The target is a tail assembly chaperone from Klausavirus, and the binder designed against it was a 118-residue nanobody.

Target sequence: MTYQHPVIDFLEARLEEQEALAKTCLLPEHTHPYGDERIPASRPDQWARDLDNYLGGPYGKHTGYWSPTQVLAEIHTKREVIRKLRLFVEQGKESPVIESHSVGLLIAVKLLCQPYQDHPDFRQIVDYLP

Starting nanobody: QVQLVEYGGGSVQAGGYLRLSCVASGSTFFIYYMGWYRQAPGKERELVASIMKSGRTKYADSVKGRFTISRDNAKNTVYLQMNSLKPEDTAVYYCAAKTDFFFFREYWGQGTQVTVSS

Backbone model:
Amino acid sequence: MTYQHPVIDFLEARLEEQEALAKTCLLPEHTHPYGDERIPASRPDQWARDLDNYLGGPYGKHTGYWSPTQVLAEIHTKREVIRKLRLFVEQGKESPVIESHSVGLLIAVKLLCQPYQDHPDFRQIVDYLP
Amino acid sequence: QVQLVEYGGGSVQAGGYLRLSCVASGSTFFIYYMGWYRQAPGKERELVASIMKSGRTKYADSVKGRFTISRDNAKNTVYLQMNSLKPEDTAVYYCAAKTDFFFFREYWGQGTQVTVSS
């Protein structure tokens, strides 16, 4: 049985939304900022660097770092935190050491929800946050 | 893992006031809800007032404007200020807390008697 908590549901929904947007940016019809469809999505890092070069300065560097590829990597990491929480809750039923790791992972999931405080569903979880 | 102890019950004449307190101890970090309930003889236990971790409060219609719930996070204590008491407020008052660690759990105090005489 999969461990459930409203903060997990909230975070998973936000990650799915961000993932969908990032993957949309990697589609061939959306990989060029000016609508030029000659450049395939096979090189998403090149697309992000081209945008960095176009904008220039600190905004160009910042925007280039936060490419769709980088966002997907960070989404993957946050999903791994959730996966380990679920695993350790199940295993921790018979192990105090694993149970204590579950506490830390739940706190981490709660903290990962904080950047989404402006989302309309945030009020549904606010009472569970640190 | 959470223990709740109520203080402040007693007898008072109608129109009087009492202040109840409930001190939580143990694993209090995961408490997201605390509330006061009451049960008069022959009646079901009913919510009187509750307070969420965010500070949001809720009151029974019968006590709005007369009772105020508040909390002191540093002392892990919730208070119920009861003003303009009526004989109908006579009941055993219980403190409750709800936690979200790992699984949702509910904890209750032993109750304190409040008696309001005419």

The site was mostly helical. On the target, Val89, Val103, Leu106 and Ile107 offered a hydrophobic surface, with Lys110 nearby. Tyr3, His5 and Pro6 contributed from the N-terminus, and Asp127 and Tyr128 from the C-terminal end. The nanobody reached these with all three of its binding loops, CDR1, CDR2 and CDR3. Numbering runs sequentially along each chain and follows no antibody scheme.

Every structure and every change in binding described here was predicted, and none was measured. Each mutant was made from, and compared with, the best design so far, called the template.

The first mutant changed phenylalanine 30 to proline in CDR1, which made the nanobody a far poorer predicted binder than the template. Phe30 had rested against the target's Val103, Leu106 and Ile107, and with proline no reliable binding pose emerged. Proline has little reach and constrains the backbone, so it may have both uncovered that patch and bent the loop.

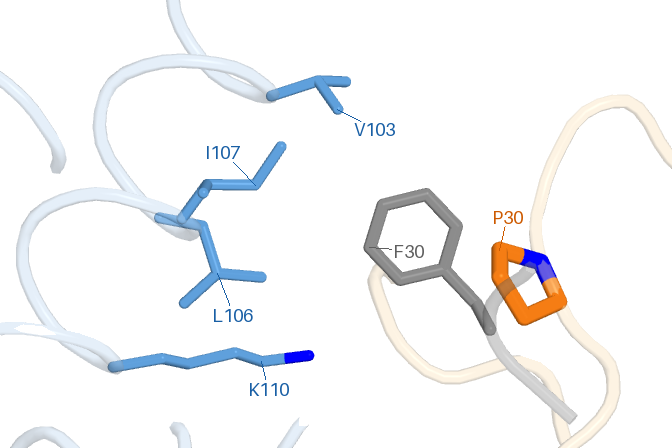
Phenylalanine 30 to proline beside the target's Val103, Leu106 and Ile107, with the old side chain gray, the new one orange and target residues blue. Throughout, dashed lines are the polar contacts of just the one model drawn; a bond that most other predictions lack is treated as absent in the text.

According to the prediction, changing serine 54 to asparagine in CDR2 left the nanobody binding much worse. Ser54 had hydrogen-bonded to the target's Asp127 through both backbone and side chain, and the mutant could not be placed with confidence. Asparagine also donates hydrogen bonds, so its extra bulk was the likelier problem.

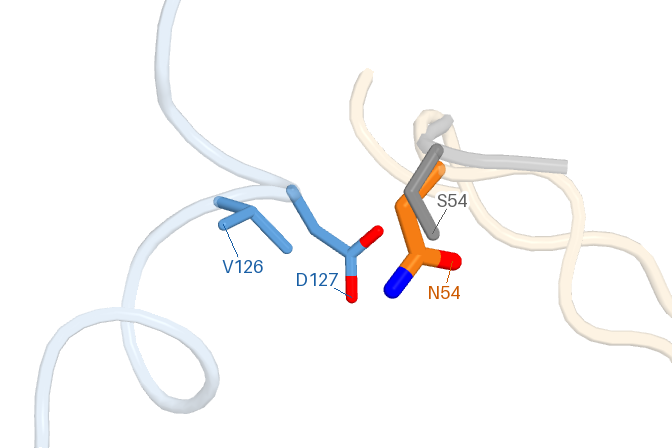
Serine 54 to asparagine, with the target's Val126 and Asp127.

When phenylalanine 30 to tryptophan was introduced together with phenylalanine 101 to leucine in CDR3, the modelled complex was tighter. Trp30 covered the same three hydrophobic target residues with a broader ring. Leu101 only grazed the target's Val103 and Leu106, where Phe101 had packed against Val103, but the neighboring Phe102 gained packing against the target's Tyr3 and Leu106. Either substitution could have been responsible, and both entered the template.

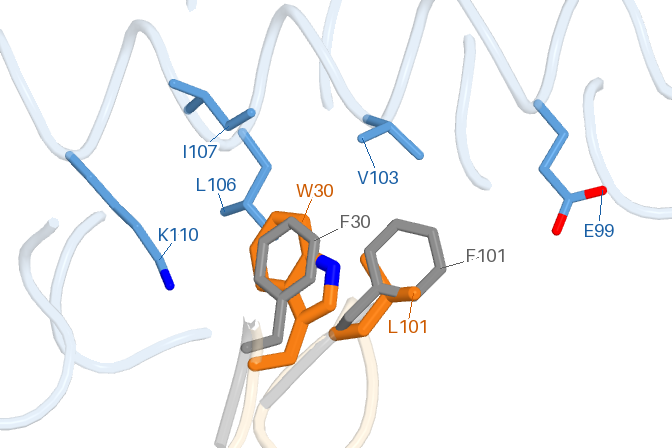
Phenylalanine 30 to tryptophan and phenylalanine 101 to leucine, around the target's Val103, Leu106 and Ile107.

The model said that aspartate 100 to serine, in CDR3, greatly weakened the interface. Asp100 had formed a salt bridge with the target's Lys110, hydrogen-bonded to His5, and packed against His5 and Tyr128, linking three distant stretches of the target's sequence. The serine mutant had no dependable pose, perhaps because a hydroxyl on so short a side chain could not span those partners.

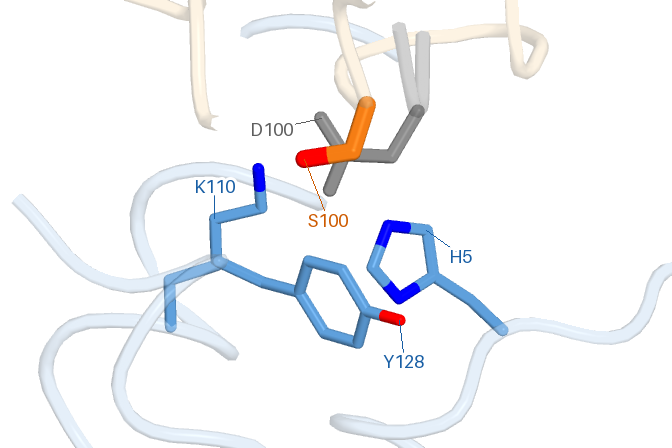
Aspartate 100 to serine among the target's His5, Lys110 and Tyr128.

With leucine 101 to methionine and phenylalanine 103 to methionine, predicted binding stayed about the same. Both CDR3 positions went from glancing contact to real packing, Met101 against the target's Val103 and Met103 against its Tyr3. Between them, however, Phe102 lost its packing against the target's Tyr3, Val103 and Leu106. The gains and losses may have cancelled, and the template was kept.

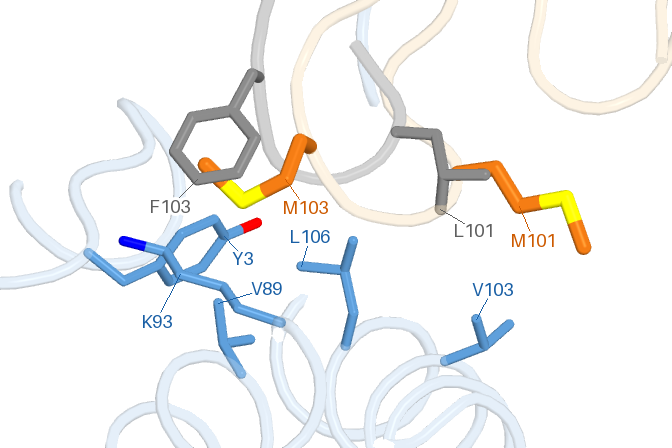
Leucine 101 and phenylalanine 103 each changed to methionine, near the target's Tyr3, Val89 and Val103.

Relative to the template, tyrosine 32 to isoleucine in CDR1 plus arginine 56 to asparagine in CDR2 gave a much poorer binder in the model. Tyr32 had lain against the target's Asp127 and Tyr128, while Arg56 had formed a salt bridge with Asp127. No trustworthy pose remained. A flat ring and a positive charge had gone at once, so the loss could not be assigned to either.

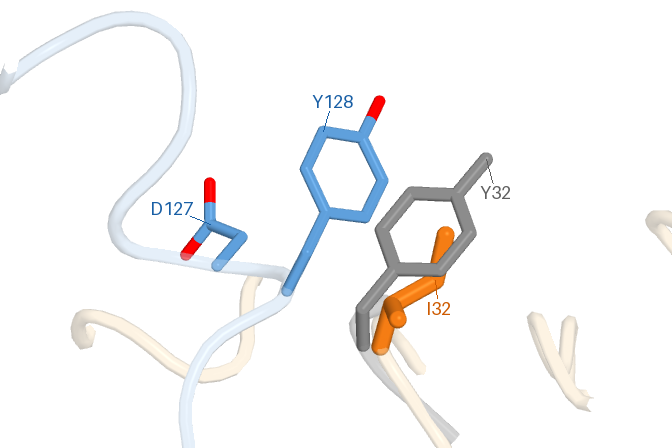
Tyrosine 32 to isoleucine, with the target's Asp127 and Tyr128.

The mutant combining aspartate 100 to asparagine with phenylalanine 102 to leucine was predicted to bind about as well as the template. Asn100 gave up the salt bridge but hydrogen-bonded to the target's Lys110, His5 and the backbone of Tyr128, so a neutral amide could evidently fill the site. Leu102 kept the backbone hydrogen bond to the target's Tyr3 and the packing on Ser102, Val103 and Leu106, but no longer packed on Tyr3 or Val89.

Elsewhere, Leu101 gained a backbone hydrogen bond to the target's His5 and packing on Val103, while Trp30 traded the target's Val103 and Leu106 for Pro130. This rearrangement was not carried forward.

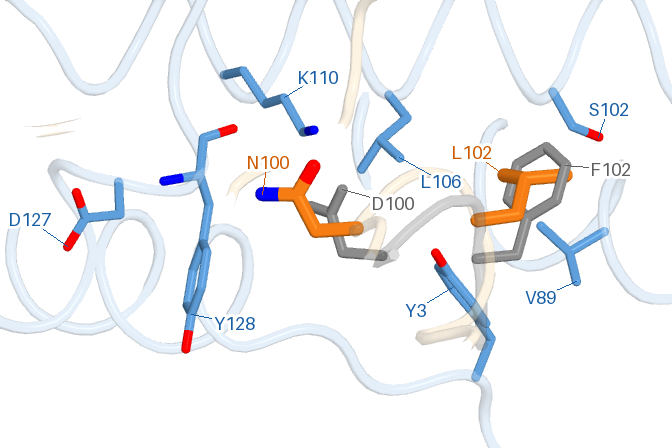
Aspartate 100 to asparagine and phenylalanine 102 to leucine, with the target's Tyr3, Leu106, Lys110 and Tyr128.

When tryptophan 30 to tyrosine and tyrosine 32 to valine were introduced, the computed complex was far weaker. Its pose was too uncertain to read contacts from. Tyrosine may have brought an unwelcome hydroxyl to the target's Val103, Leu106 and Ile107, or valine may have been too small to replace the ring against Asp127 and Tyr128.

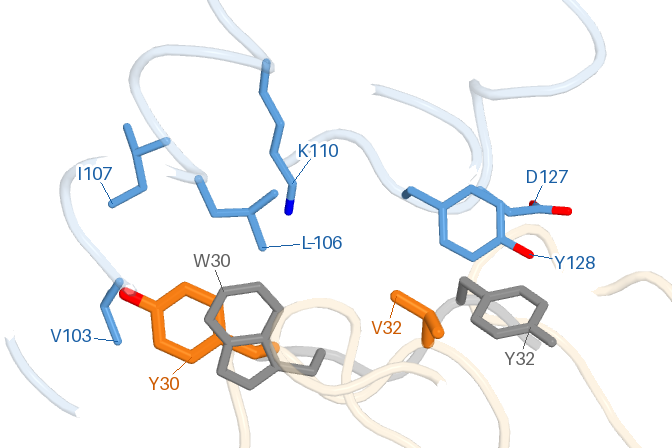
Tryptophan 30 to tyrosine and tyrosine 32 to valine, with the target's Val103, Leu106, Ile107, Asp127 and Tyr128.

In the model, aspartate 100 to alanine severely weakened the interface, and no convincing pose was found. A methyl group can make neither the salt bridge to the target's Lys110 nor the hydrogen bond to His5, which plausibly explained the loss.

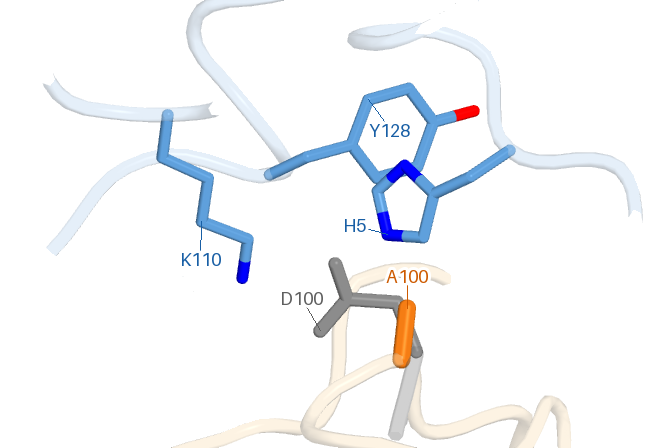
Aspartate 100 to alanine, with the target's His5, Lys110 and Tyr128.

For the arginine 56 to lysine mutant, binding probably persisted unchanged. Lysine kept the charge but made no steady contact with the target, so the salt bridge to Asp127 disappeared, while the nanobody's Phe103 gained packing on the target's Val89. That bridge appeared dispensable, which cast more suspicion on Ile32 in the earlier pair. The template kept arginine.

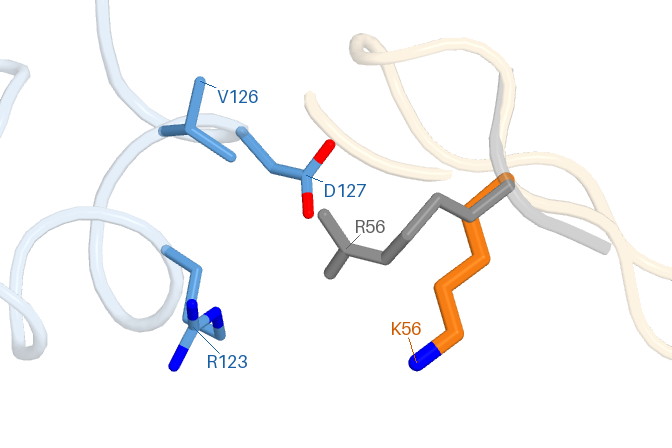
Arginine 56 to lysine near the target's Arg123, Val126 and Asp127.

Tyrosine 32 to histidine made the nanobody a poorer predicted binder than the template. His32 still packed against the target's Asp127 and Tyr128, and Phe103 again picked up the target's Val89, so the contacts did not explain the decline. The smaller, more polar ring may simply have covered the same surface less well.

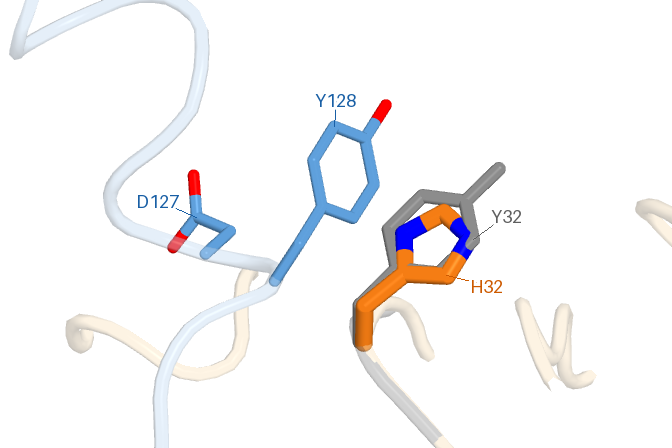
Tyrosine 32 to histidine against the target's Asp127 and Tyr128.

According to the prediction, the tyrosine 32 to serine mutant bound far worse. Serine retained a hydroxyl but lost the ring that had met the target's Asp127 and Tyr128, and the nanobody no longer settled into a credible pose. This pointed to the ring as the useful part of tyrosine.

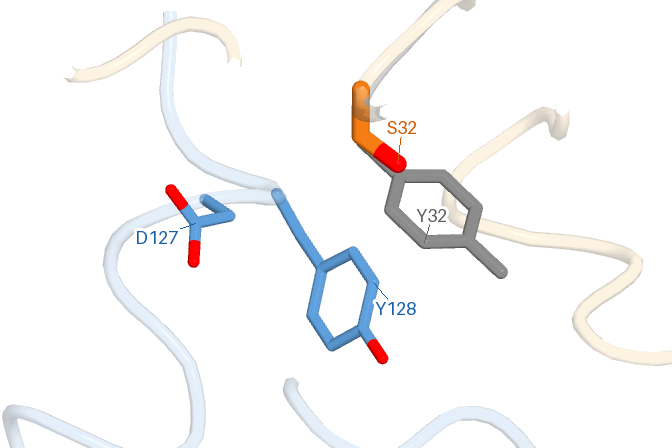
Tyrosine 32 to serine, laid onto the template's pose, with the target's Asp127 and Tyr128.

When aspartate 100 was changed to glycine, the predicted complex was much weaker, with no well-defined pose. Glycine left no side chain to engage the target's His5, Lys110 or Tyr128, and it may also have loosened CDR3.

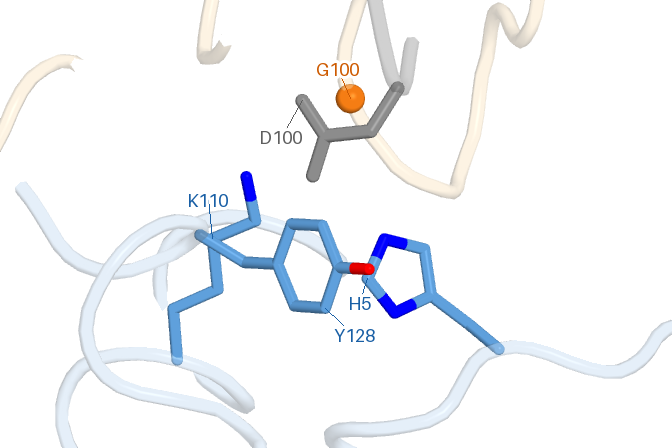
Aspartate 100 to glycine, laid onto the template's pose, with the target's His5, Lys110 and Tyr128.

The model said that arginine 56 to tyrosine together with aspartate 100 to leucine weakened the interface drastically. The salt bridges to the target's Asp127 and Lys110 were both removed, and the pose became unreliable. Leucine resembles aspartate in shape but has no polar group for Lys110 or His5. That made it the stronger suspect, although Tyr56 was never tested alone.

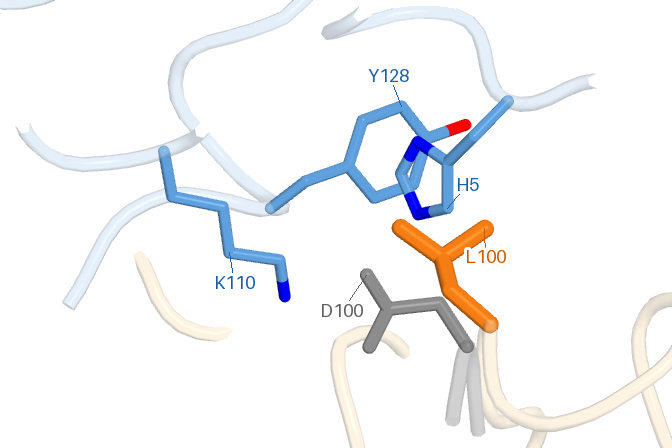
Aspartate 100 to leucine, laid onto the template's pose, with the target's His5, Lys110 and Tyr128.

For the mutant carrying methionine 52 to isoleucine in CDR2 and phenylalanine 104 to serine in CDR3, predicted binding deteriorated sharply. Met52 had packed on the target's Asp127, and Phe104 on His5, Pro6 and Tyr128, but the mutant yielded no usable pose. Losing a ring that bridged both ends of the target was probably costly, though the stiffer, branched isoleucine could also have contributed.

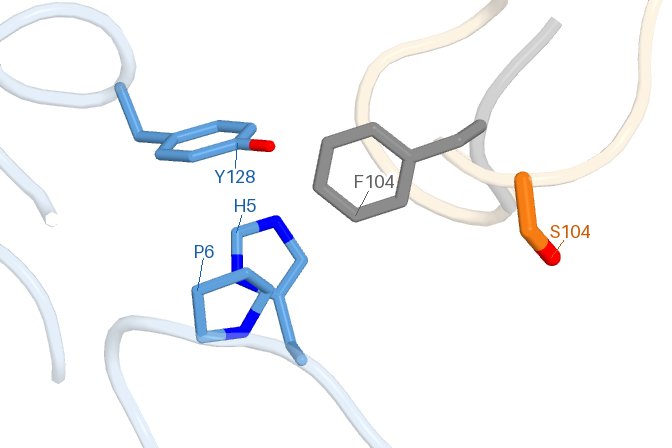
Phenylalanine 104 to serine beside the target's His5, Pro6 and Tyr128.

Relative to the template, phenylalanine 102 to leucine on its own made the nanobody a better predicted binder. Leu102 kept the backbone hydrogen bond to the target's Tyr3 and packed on Ser102, Val103 and Leu106, giving up the ring's packing on Tyr3 and Val89. Meanwhile the nanobody's Leu101 settled onto the target's Val103, and its Phe103 onto Val89. The smaller side chain seemed to let its neighbors seat more closely, and it joined the template.

Since the same substitution had brought no net gain alongside Asn100, asparagine there had probably cost something relative to aspartate.

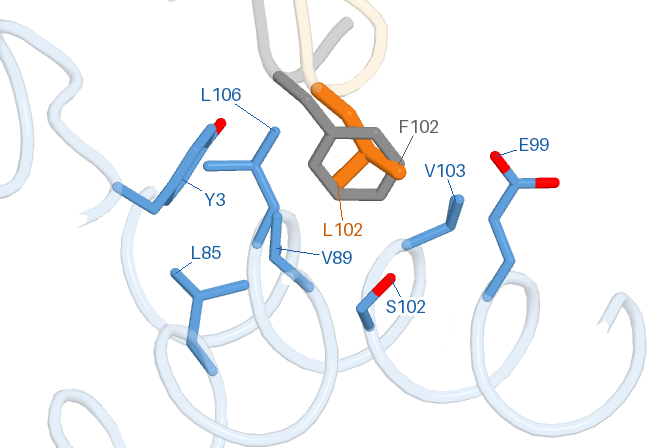
Phenylalanine 102 to leucine among the target's Tyr3, Val89, Ser102, Val103 and Leu106.

The mutant with tyrosine 32 to phenylalanine and serine 54 to alanine was computed to bind much like the new template. Phe32 packed on the target's Asp127 and Tyr128 as tyrosine had. Ala54 lost the side-chain hydrogen bond to Asp127, kept the backbone one and added packing on the target's Val126. Neither hydroxyl appeared essential, but neither substitution was adopted.

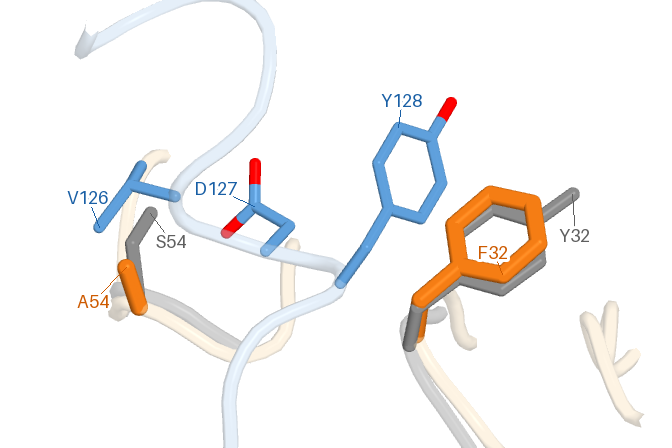
Tyrosine 32 to phenylalanine and serine 54 to alanine, with the target's Val126, Asp127 and Tyr128.

The best design overall therefore carried three substitutions: phenylalanine 30 to tryptophan, phenylalanine 101 to leucine and phenylalanine 102 to leucine. It was predicted to bind far better than the starting nanobody, although its modelled interface was only moderately confident.

Final nanobody: QVQLVEYGGGSVQAGGYLRLSCVASGSTFWIYYMGWYRQAPGKERELVASIMKSGRTKYADSVKGRFTISRDNAKNTVYLQMNSLKPEDTAVYYCAAKTDLLFFREYWGQGTQVTVSS

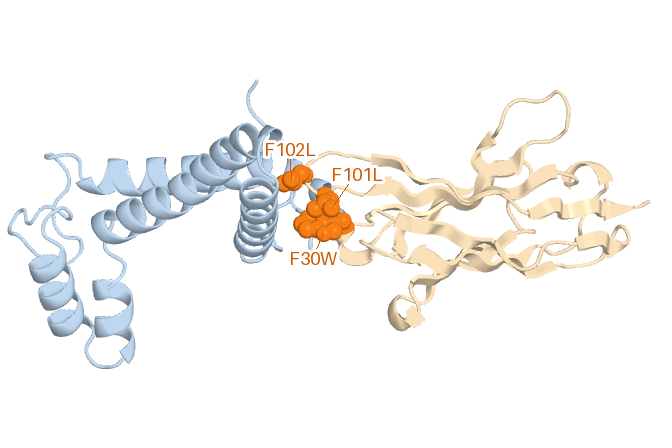
The whole final complex, with the target pale blue, the nanobody pale orange and the side chains that differ from the start as orange spheres.

For this target, the predictions favored a large hydrophobic ring at nanobody position 30, over the target's Val103, Leu106 and Ile107, and a six-membered aromatic ring at 32, against Asp127 and Tyr128. Position 100 did best with aspartate between the target's His5 and Lys110, with asparagine the only replacement tolerated. Leucine was preferred to phenylalanine at 102, flanked by hydrophobic residues at 101 and 103. Phe104 and Met52 looked worth keeping, though they were only changed together.

CDR2 held the target's Asp127 partly through backbone hydrogen bonds from Lys53 and Ser54. A small side chain at 54 seemed to matter more than the salt bridge from Arg56, which the final model lacked. The predictions argued against proline at 30, a small or non-aromatic residue at 32, asparagine at 54, and anything tiny or nonpolar at 100.